# Mutations in a minibinder against GldH

The target is the gliding motility lipoprotein GldH from Bacteroidota.

Target sequence: MTKVSNAETKRKNTENRTGKMKTTTRTKARNKPKGFVFALFILLALCSCDQSKIFEQNVSFPDNIWLTKNKLAFEVVIEDTSSVHNVIFNIRNTDLYKYNNLWLFINTTFPDGTVFNDTIDYALANETGAWLGDGLGGFYGLKVPYRLKVKFPASGTYRFVIQQAMRENKLIGISDFGLRIEKTSI

Starting binder sequence: MKRYEYYKKLYKKYKDRFSEEDKKEFKRIMIKYGFLIPVEDDGSSEYAIEFNREMKEWFRERGIKP

Computed backbone of the complex, before any changes:
Amino acid sequence: MTKVSNAETKRKNTENRTGKMKTTTRTKARNKPKGFVFALFILLALCSCDQSKIFEQNVSFPDNIWLTKNKLAFEVVIEDTSSVHNVIFNIRNTDLYKYNNLWLFINTTFPDGTVFNDTIDYALANETGAWLGDGLGGFYGLKVPYRLKVKFPASGTYRFVIQQAMRENKLIGISDFGLRIEKTSI
Amino acid sequence: MKRYEYYKKLYKKYKDRFSEEDKKEFKRIMIKYGFLIPVEDDGSSEYAIEFNREMKEWFRERGIKP
Repeated sequence: MTKVSNAETKRKNTENRTGKMKTTTRTKARNKPKGFVFALFILLALCSCDQSKIFEQNVSFPDNIWLTKNKLAFEVVIEDTSSVHNVIFNIRNTDLYKYNNLWLFINTTFPDGTVFNDTIDYALANETGAWLGDGLGGFYGLKVPYRLKVKFPASGTYRFVIQQAMRENKLIGISDFGLRIEKTSI
Repeated sequence: MKRYEYYKKLYKKYKDRFSEEDKKEFKRIMIKYGFLIPVEDDGSSEYAIEFNREMKEWFRERGIKP
């Protein structure tokens, strides 16, 4: 049986890792006023919020097995119909994942009840089998685009339902799946 | 994209002619494709072509030259 790996929507994650890290301008281990340094550290953690993010939710799969029947539902309340957004999936696989790709069924229910269904194939590894995702300890996190530079034309609740479509009831080696929505600022 | 804004303007121009059912259908089409088509699409994508064809037919069926 030939693996279904049509990579029409292939994404290579070439993002600079340093661009995702917070700029640390002052974290040296010199803590003379102990309470002040602790309070400053808490303040810096609060200031490290991702300002473009309007939604992010990730689901972990028990034993890193994504069952076909385990459909993930993400309900997003949108009030901003004028800004431009990116809709992104977070996918994390392990070394036990045996395919280069991941097929998804994506069902979107709009606030007016309109339904739209997508089927998309995402590459998780390059042609030599190296994982595209980043991480340590045998887990590889990858952000893949679903919709880039789009608006939400109606306010209300958008429901995204995601189902793995790999034709295996027990898909071994996917540890997490998430939905992220962010404003396109620059 | 320019066709999306064009159809919004055309709809508003003739809004008094549409039944409530027409208005619901127009809104449904605009919401779907407003999400499916990126803001900078040049009209050549599959969904942009599909949208344009569907909107031209929708207006023609209602006596309005698109």

No binding was measured; all structures and outcomes described here are computational predictions.

## 1. M30L+L36M

Both mutations lie in the binder's second helix, where M30 grazes target P153 and L36 rests against target F116. When the pair is modeled, the complex is strongly destabilized, and the starting design remains the parent. No reliable binding mode emerges. L36 has the more substantial contact and is the likelier cause, but the two effects cannot be separated.

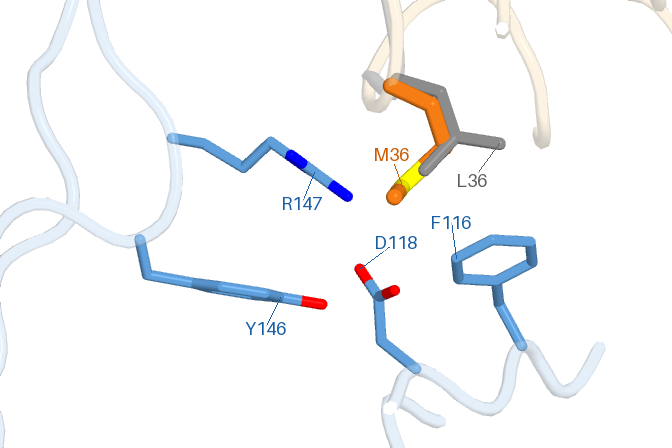
L36M beside target F116, D118, Y146 and R147, with the old side chain gray, the new one orange and target residues blue. Each close-up shows one of several predicted models, with close polar atoms joined by dashes; the description keeps to bonds found in a majority of the models.

## 2. P38S

Binder P38 sits in a loop, in only marginal contact with target L148, K149 and V150. The variant is predicted to perform better than the parent and replaces it. S38 hydrogen-bonds to the backbone of L148 and K149, and binder E40 now also packs against K149. Unlike proline, serine can donate hydrogen bonds, which probably helps fasten the loop to this target strand.

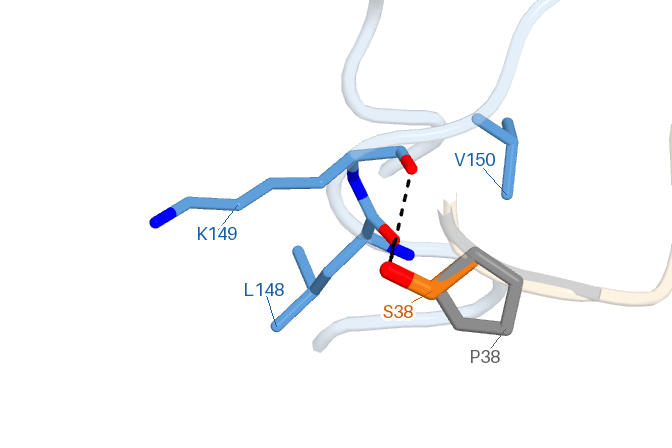
P38S with target L148, K149 and V150.

## 3. K32G+V39T

In the binder's second helix, K32 lies against target F116. In the loop, V39 contacts target V84, K149 and K151 and shares a backbone hydrogen bond with K149. Together the mutations push predicted binding sharply downward and are discarded. The binder cannot be placed with confidence. Glycine removes a packing side chain and tends to weaken helices, while threonine puts a hydroxyl into a nonpolar contact; either could be responsible.

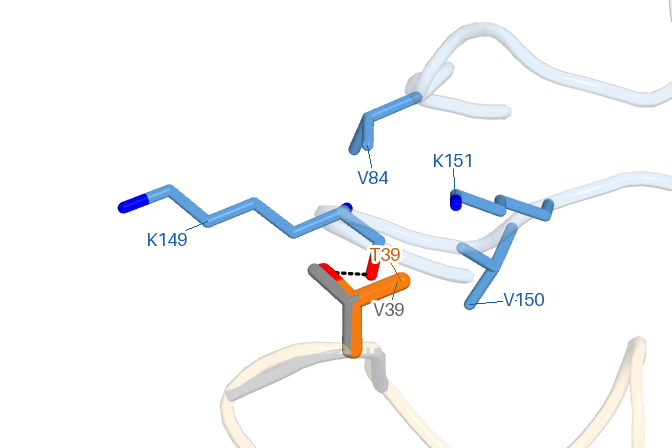
V39T with target V84, K149, V150 and K151.

## 4. I31P

Binder I31, in the second helix, packs against target F110, D112 and A154. By the model's reckoning, the variant is a far weaker binder than the parent, which is kept. The prediction yields no dependable complex. Proline lacks the amide hydrogen needed for helical hydrogen bonding, so it probably distorts the helix that presents much of the binding surface.

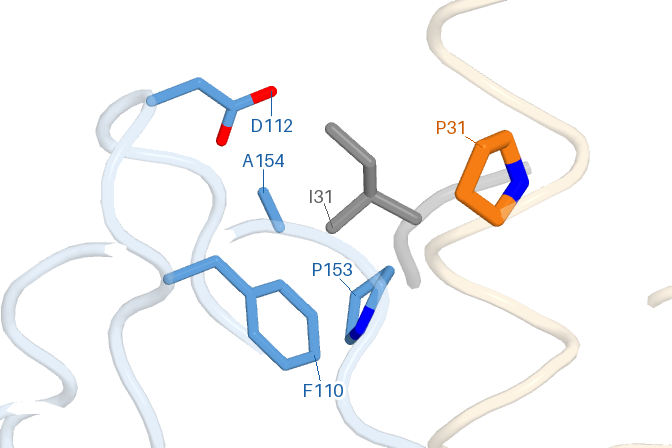
I31P with target F110, D112, P153 and A154.

## 5. F35W

Binder F35 projects from the second helix into a largely hydrophobic pocket formed by target V87, F110, R147, V150, F152, P153 and F160. When F35W is modeled, the complex is severely destabilized, so F35 stays. No credible binding arrangement is found. The pocket appears closely matched to a phenyl ring and may have no room for the larger indole.

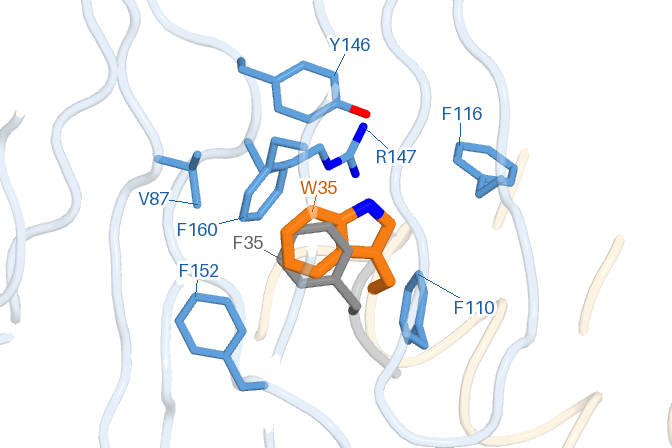
F35W among target V87, F110, R147, F152 and F160.

## 6. I31L+Y47E

Binder I31 touches target F110, D112 and A154. Y47, in the binder's third helix, lies against target F116 and in this parent hydrogen-bonds to target D118. In the prediction, the variant outperforms the parent, and both mutations are carried forward. L31 keeps the isoleucine's contacts and adds P153, while E47 trades the tyrosine's interactions for a salt bridge with target R147. Leucine's good fit to a helix and the new charge pair may each help, but neither is tested alone.

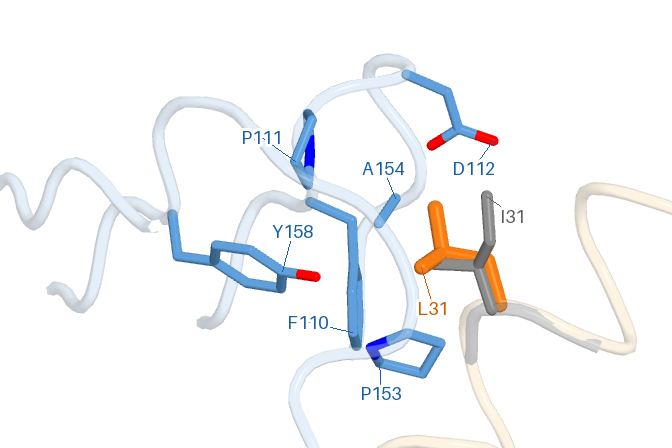
I31L with target F110, D112, P153 and A154.

## 7. K27T

Binder K27, in the second helix, has no persistent contact with the target. The mutation moves predicted binding downward and is not adopted. T27 makes no lasting contact either, so the contacts do not explain the result. One possibility is that β-branched threonine supports the helix less well than lysine.

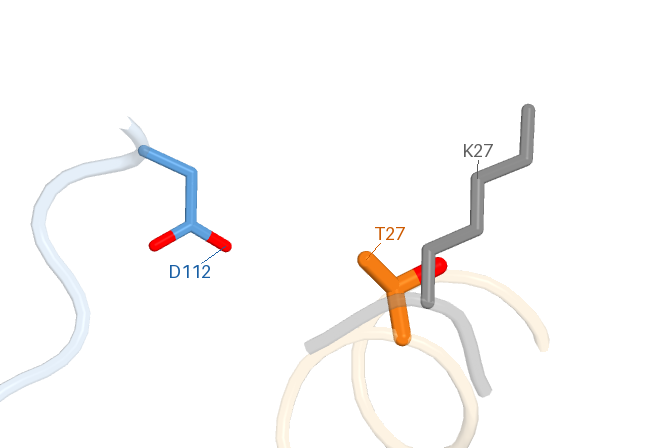
K27T near target D112.

## 8. L36N+E40T

Binder L36 packs against target F116, and its backbone hydrogen-bonds to target R147. The binder's loop residue E40 lies along target K149 and forms a salt bridge with it. The model rates the variant a much weaker binder than the parent, which stands.

N36 hydrogen-bonds to R147 but leaves F116, and T40 abandons K149, joining binder V39 against target I186. The binder also loses the L31 contact with A154, the S38 hydrogen bond to L148 and the E47 salt bridge with R147. Giving up a hydrophobic contact and a charge pair together seems to unsettle the wider interface.

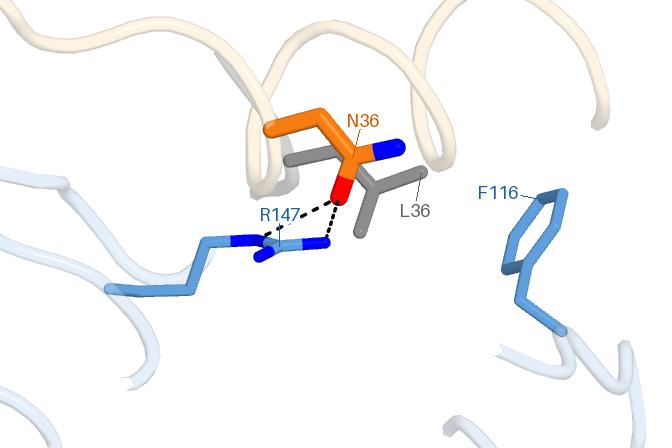
L36N with target F116 and R147.

## 9. F35L

Binder F35 fills the pocket lined by target V87, F110, R147, V150, F152, P153 and F160. With leucine in its place, the modeled complex is greatly destabilized, and the mutation is dropped. L35 retains F110, V150, F152 and P153 and picks up Y158, but no longer reaches V87, R147 or F160. It probably underfills the pocket. Taken with F35W, this suggests that size and shape matter here as well as hydrophobicity.

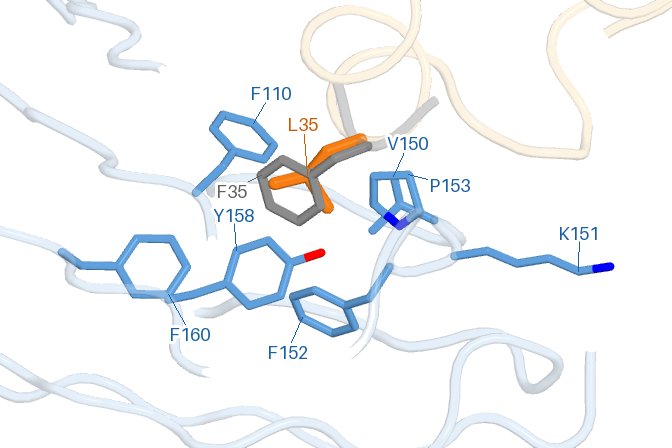
F35L among target F110, V150, F152, P153, Y158 and F160.

## 10. L36V

Binder L36 contributes side-chain packing against target F116 and a backbone hydrogen bond to target R147. The variant is predicted to perform far worse than the parent, so leucine is retained. V36 touches both residues, but the hydrogen bond disappears, and binder L31 loses contact with target D112 and A154. The shorter, β-branched side chain may shift how the helix sits. This single mutation shows that position 36 is sensitive in its own right.

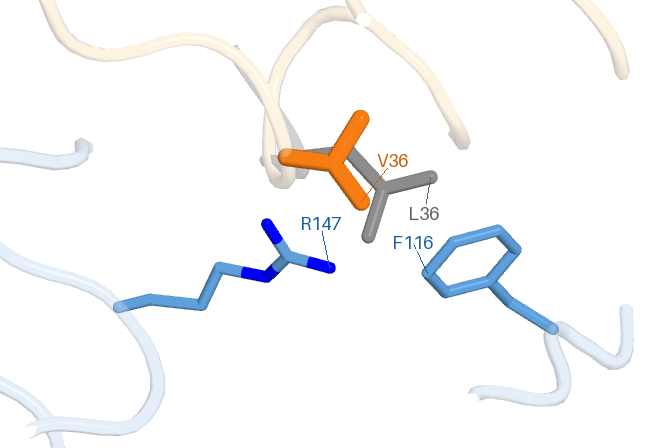
L36V with target F116 and R147.

## 11. L31N+S38D

Binder L31 contacts target F110, D112, P153 and A154, while binder S38 hydrogen-bonds to the backbone of target L148 and K149. The pair drives computed binding steeply downward and is rejected. No trustworthy complex is obtained. Asparagine brings a polar amide to a mostly nonpolar patch, and aspartate replaces a hydroxyl with a charged group that cannot normally donate a hydrogen bond. Either or both could account for the loss.

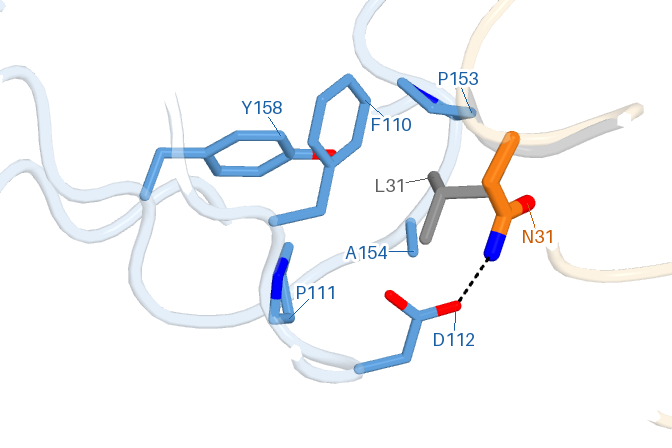
L31N with target F110, D112, P153 and A154.

## 12. S38T

Binder S38 links the loop to the target backbone at L148 and K149. According to the model, the variant is a weaker binder than the parent, and serine stays. T38 preserves the hydrogen bonds to both residues, so the contacts offer no explanation. The added methyl group may crowd the site or restrict the loop's conformation.

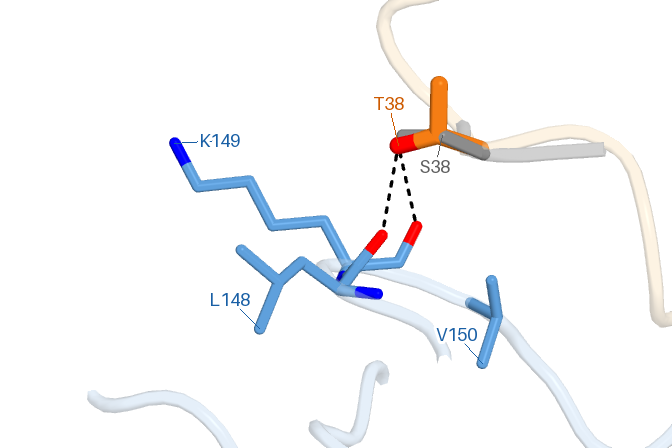
S38T with target L148, K149 and V150.

## 13. K32N+E40D

Binder K32 rests on target F116, and binder E40 both packs and pairs its charge with target K149. When these mutations are modeled, the complex is heavily destabilized, and neither is kept. The binder's position becomes uncertain. Asparagine lacks the long aliphatic stem that lysine can lay against a ring, and aspartate keeps the negative charge but has less reach. Shortening either side chain could be the cause.

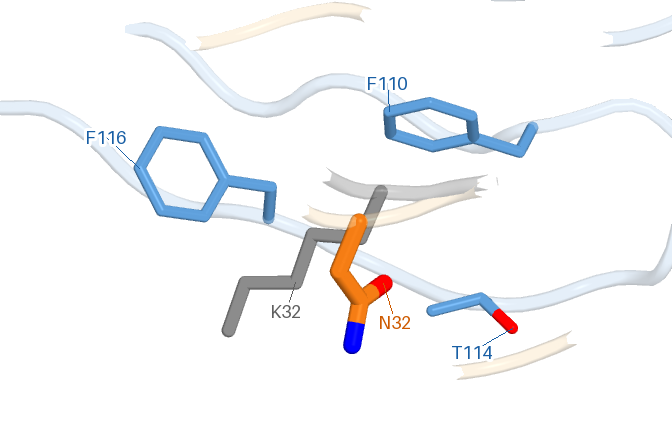
K32N with target F110, T114 and F116.

## 14. I37V

Binder I37, in the loop, only brushes target V150. The variant is computed to perform worse than the parent and is set aside. V37 makes the same marginal contact, leaving the decline unexplained at the interface. The missing carbon may matter for packing within the binder.

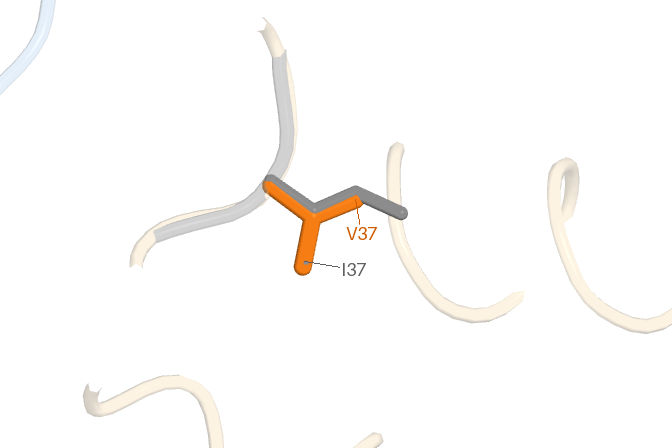
I37V, with no target residue close enough to be drawn.

## 15. K32I

Binder K32 places a charged side chain against the aromatic ring of target F116. The mutation pushes predicted binding upward and is adopted. I32 keeps F116 and adds target F110 and T114, although binder L31 loses contact with target D112 and A154. A branched hydrocarbon probably covers this largely nonpolar surface better than lysine does, consistent with the poor results of the double variants carrying glycine or asparagine here.

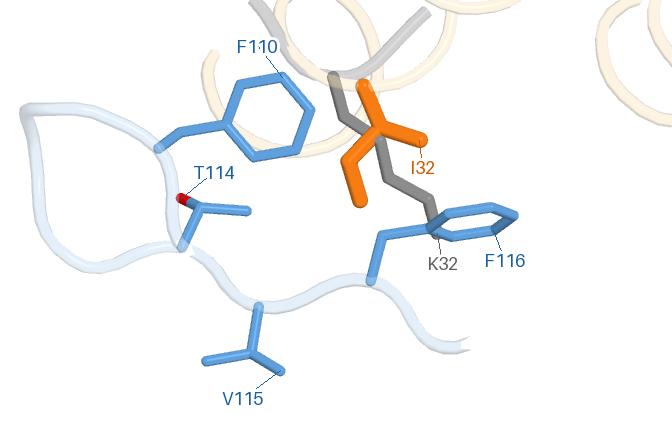
K32I with target F110, T114, V115 and F116.

## Final design and interface preferences

The best design is I31L+K32I+P38S+Y47E. Its interface is modeled with confidence, and it is predicted to bind far better than the starting design.

Final binder sequence: MKRYEYYKKLYKKYKDRFSEEDKKEFKRIMLIYGFLISVEDDGSSEEAIEFNREMKEWFRERGIKP

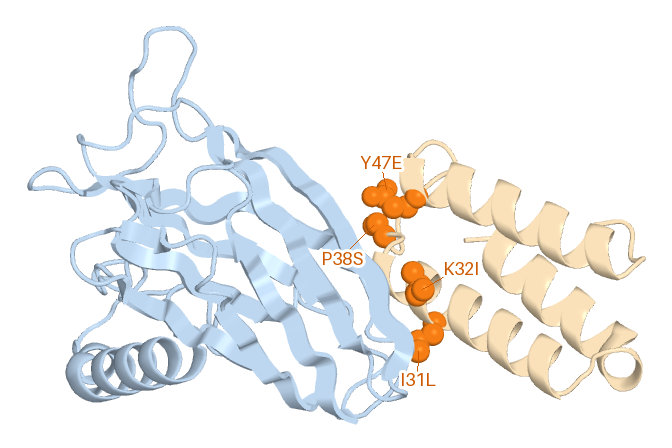
The final complex, with the target pale blue, the binder pale orange and side chains that differ from the start shown as orange spheres.

The predictions favor a hydrophobic face on the binder's second helix, centered on phenylalanine at 35 in the pocket that includes target F110, F152 and F160. Around it, they favor isoleucine at 32 against target F110, T114 and F116, and leucine at 36 against F116 and R147. Binder L31 covers target F110 and P153, and binder R28, which is never varied, contacts target T114.

In the binder's loop, the favored arrangement has a small hydroxyl side chain, S38, bonding to the target backbone at L148 and K149, while V39 packs nearby and pairs backbone to backbone with K149. Glutamates at binder positions 40 and 47 meet target K149 and R147. Support for L31, V39, E40 and E47 rests partly or wholly on double variants.

The predictions disfavor enlarging or shrinking F35, proline in the binding helix, and even conservative replacements of L36, I37 or S38. Short polar residues on the hydrophobic face also fare poorly, though only in combinations. Positions without steady target contact still call for care, as K27T illustrates.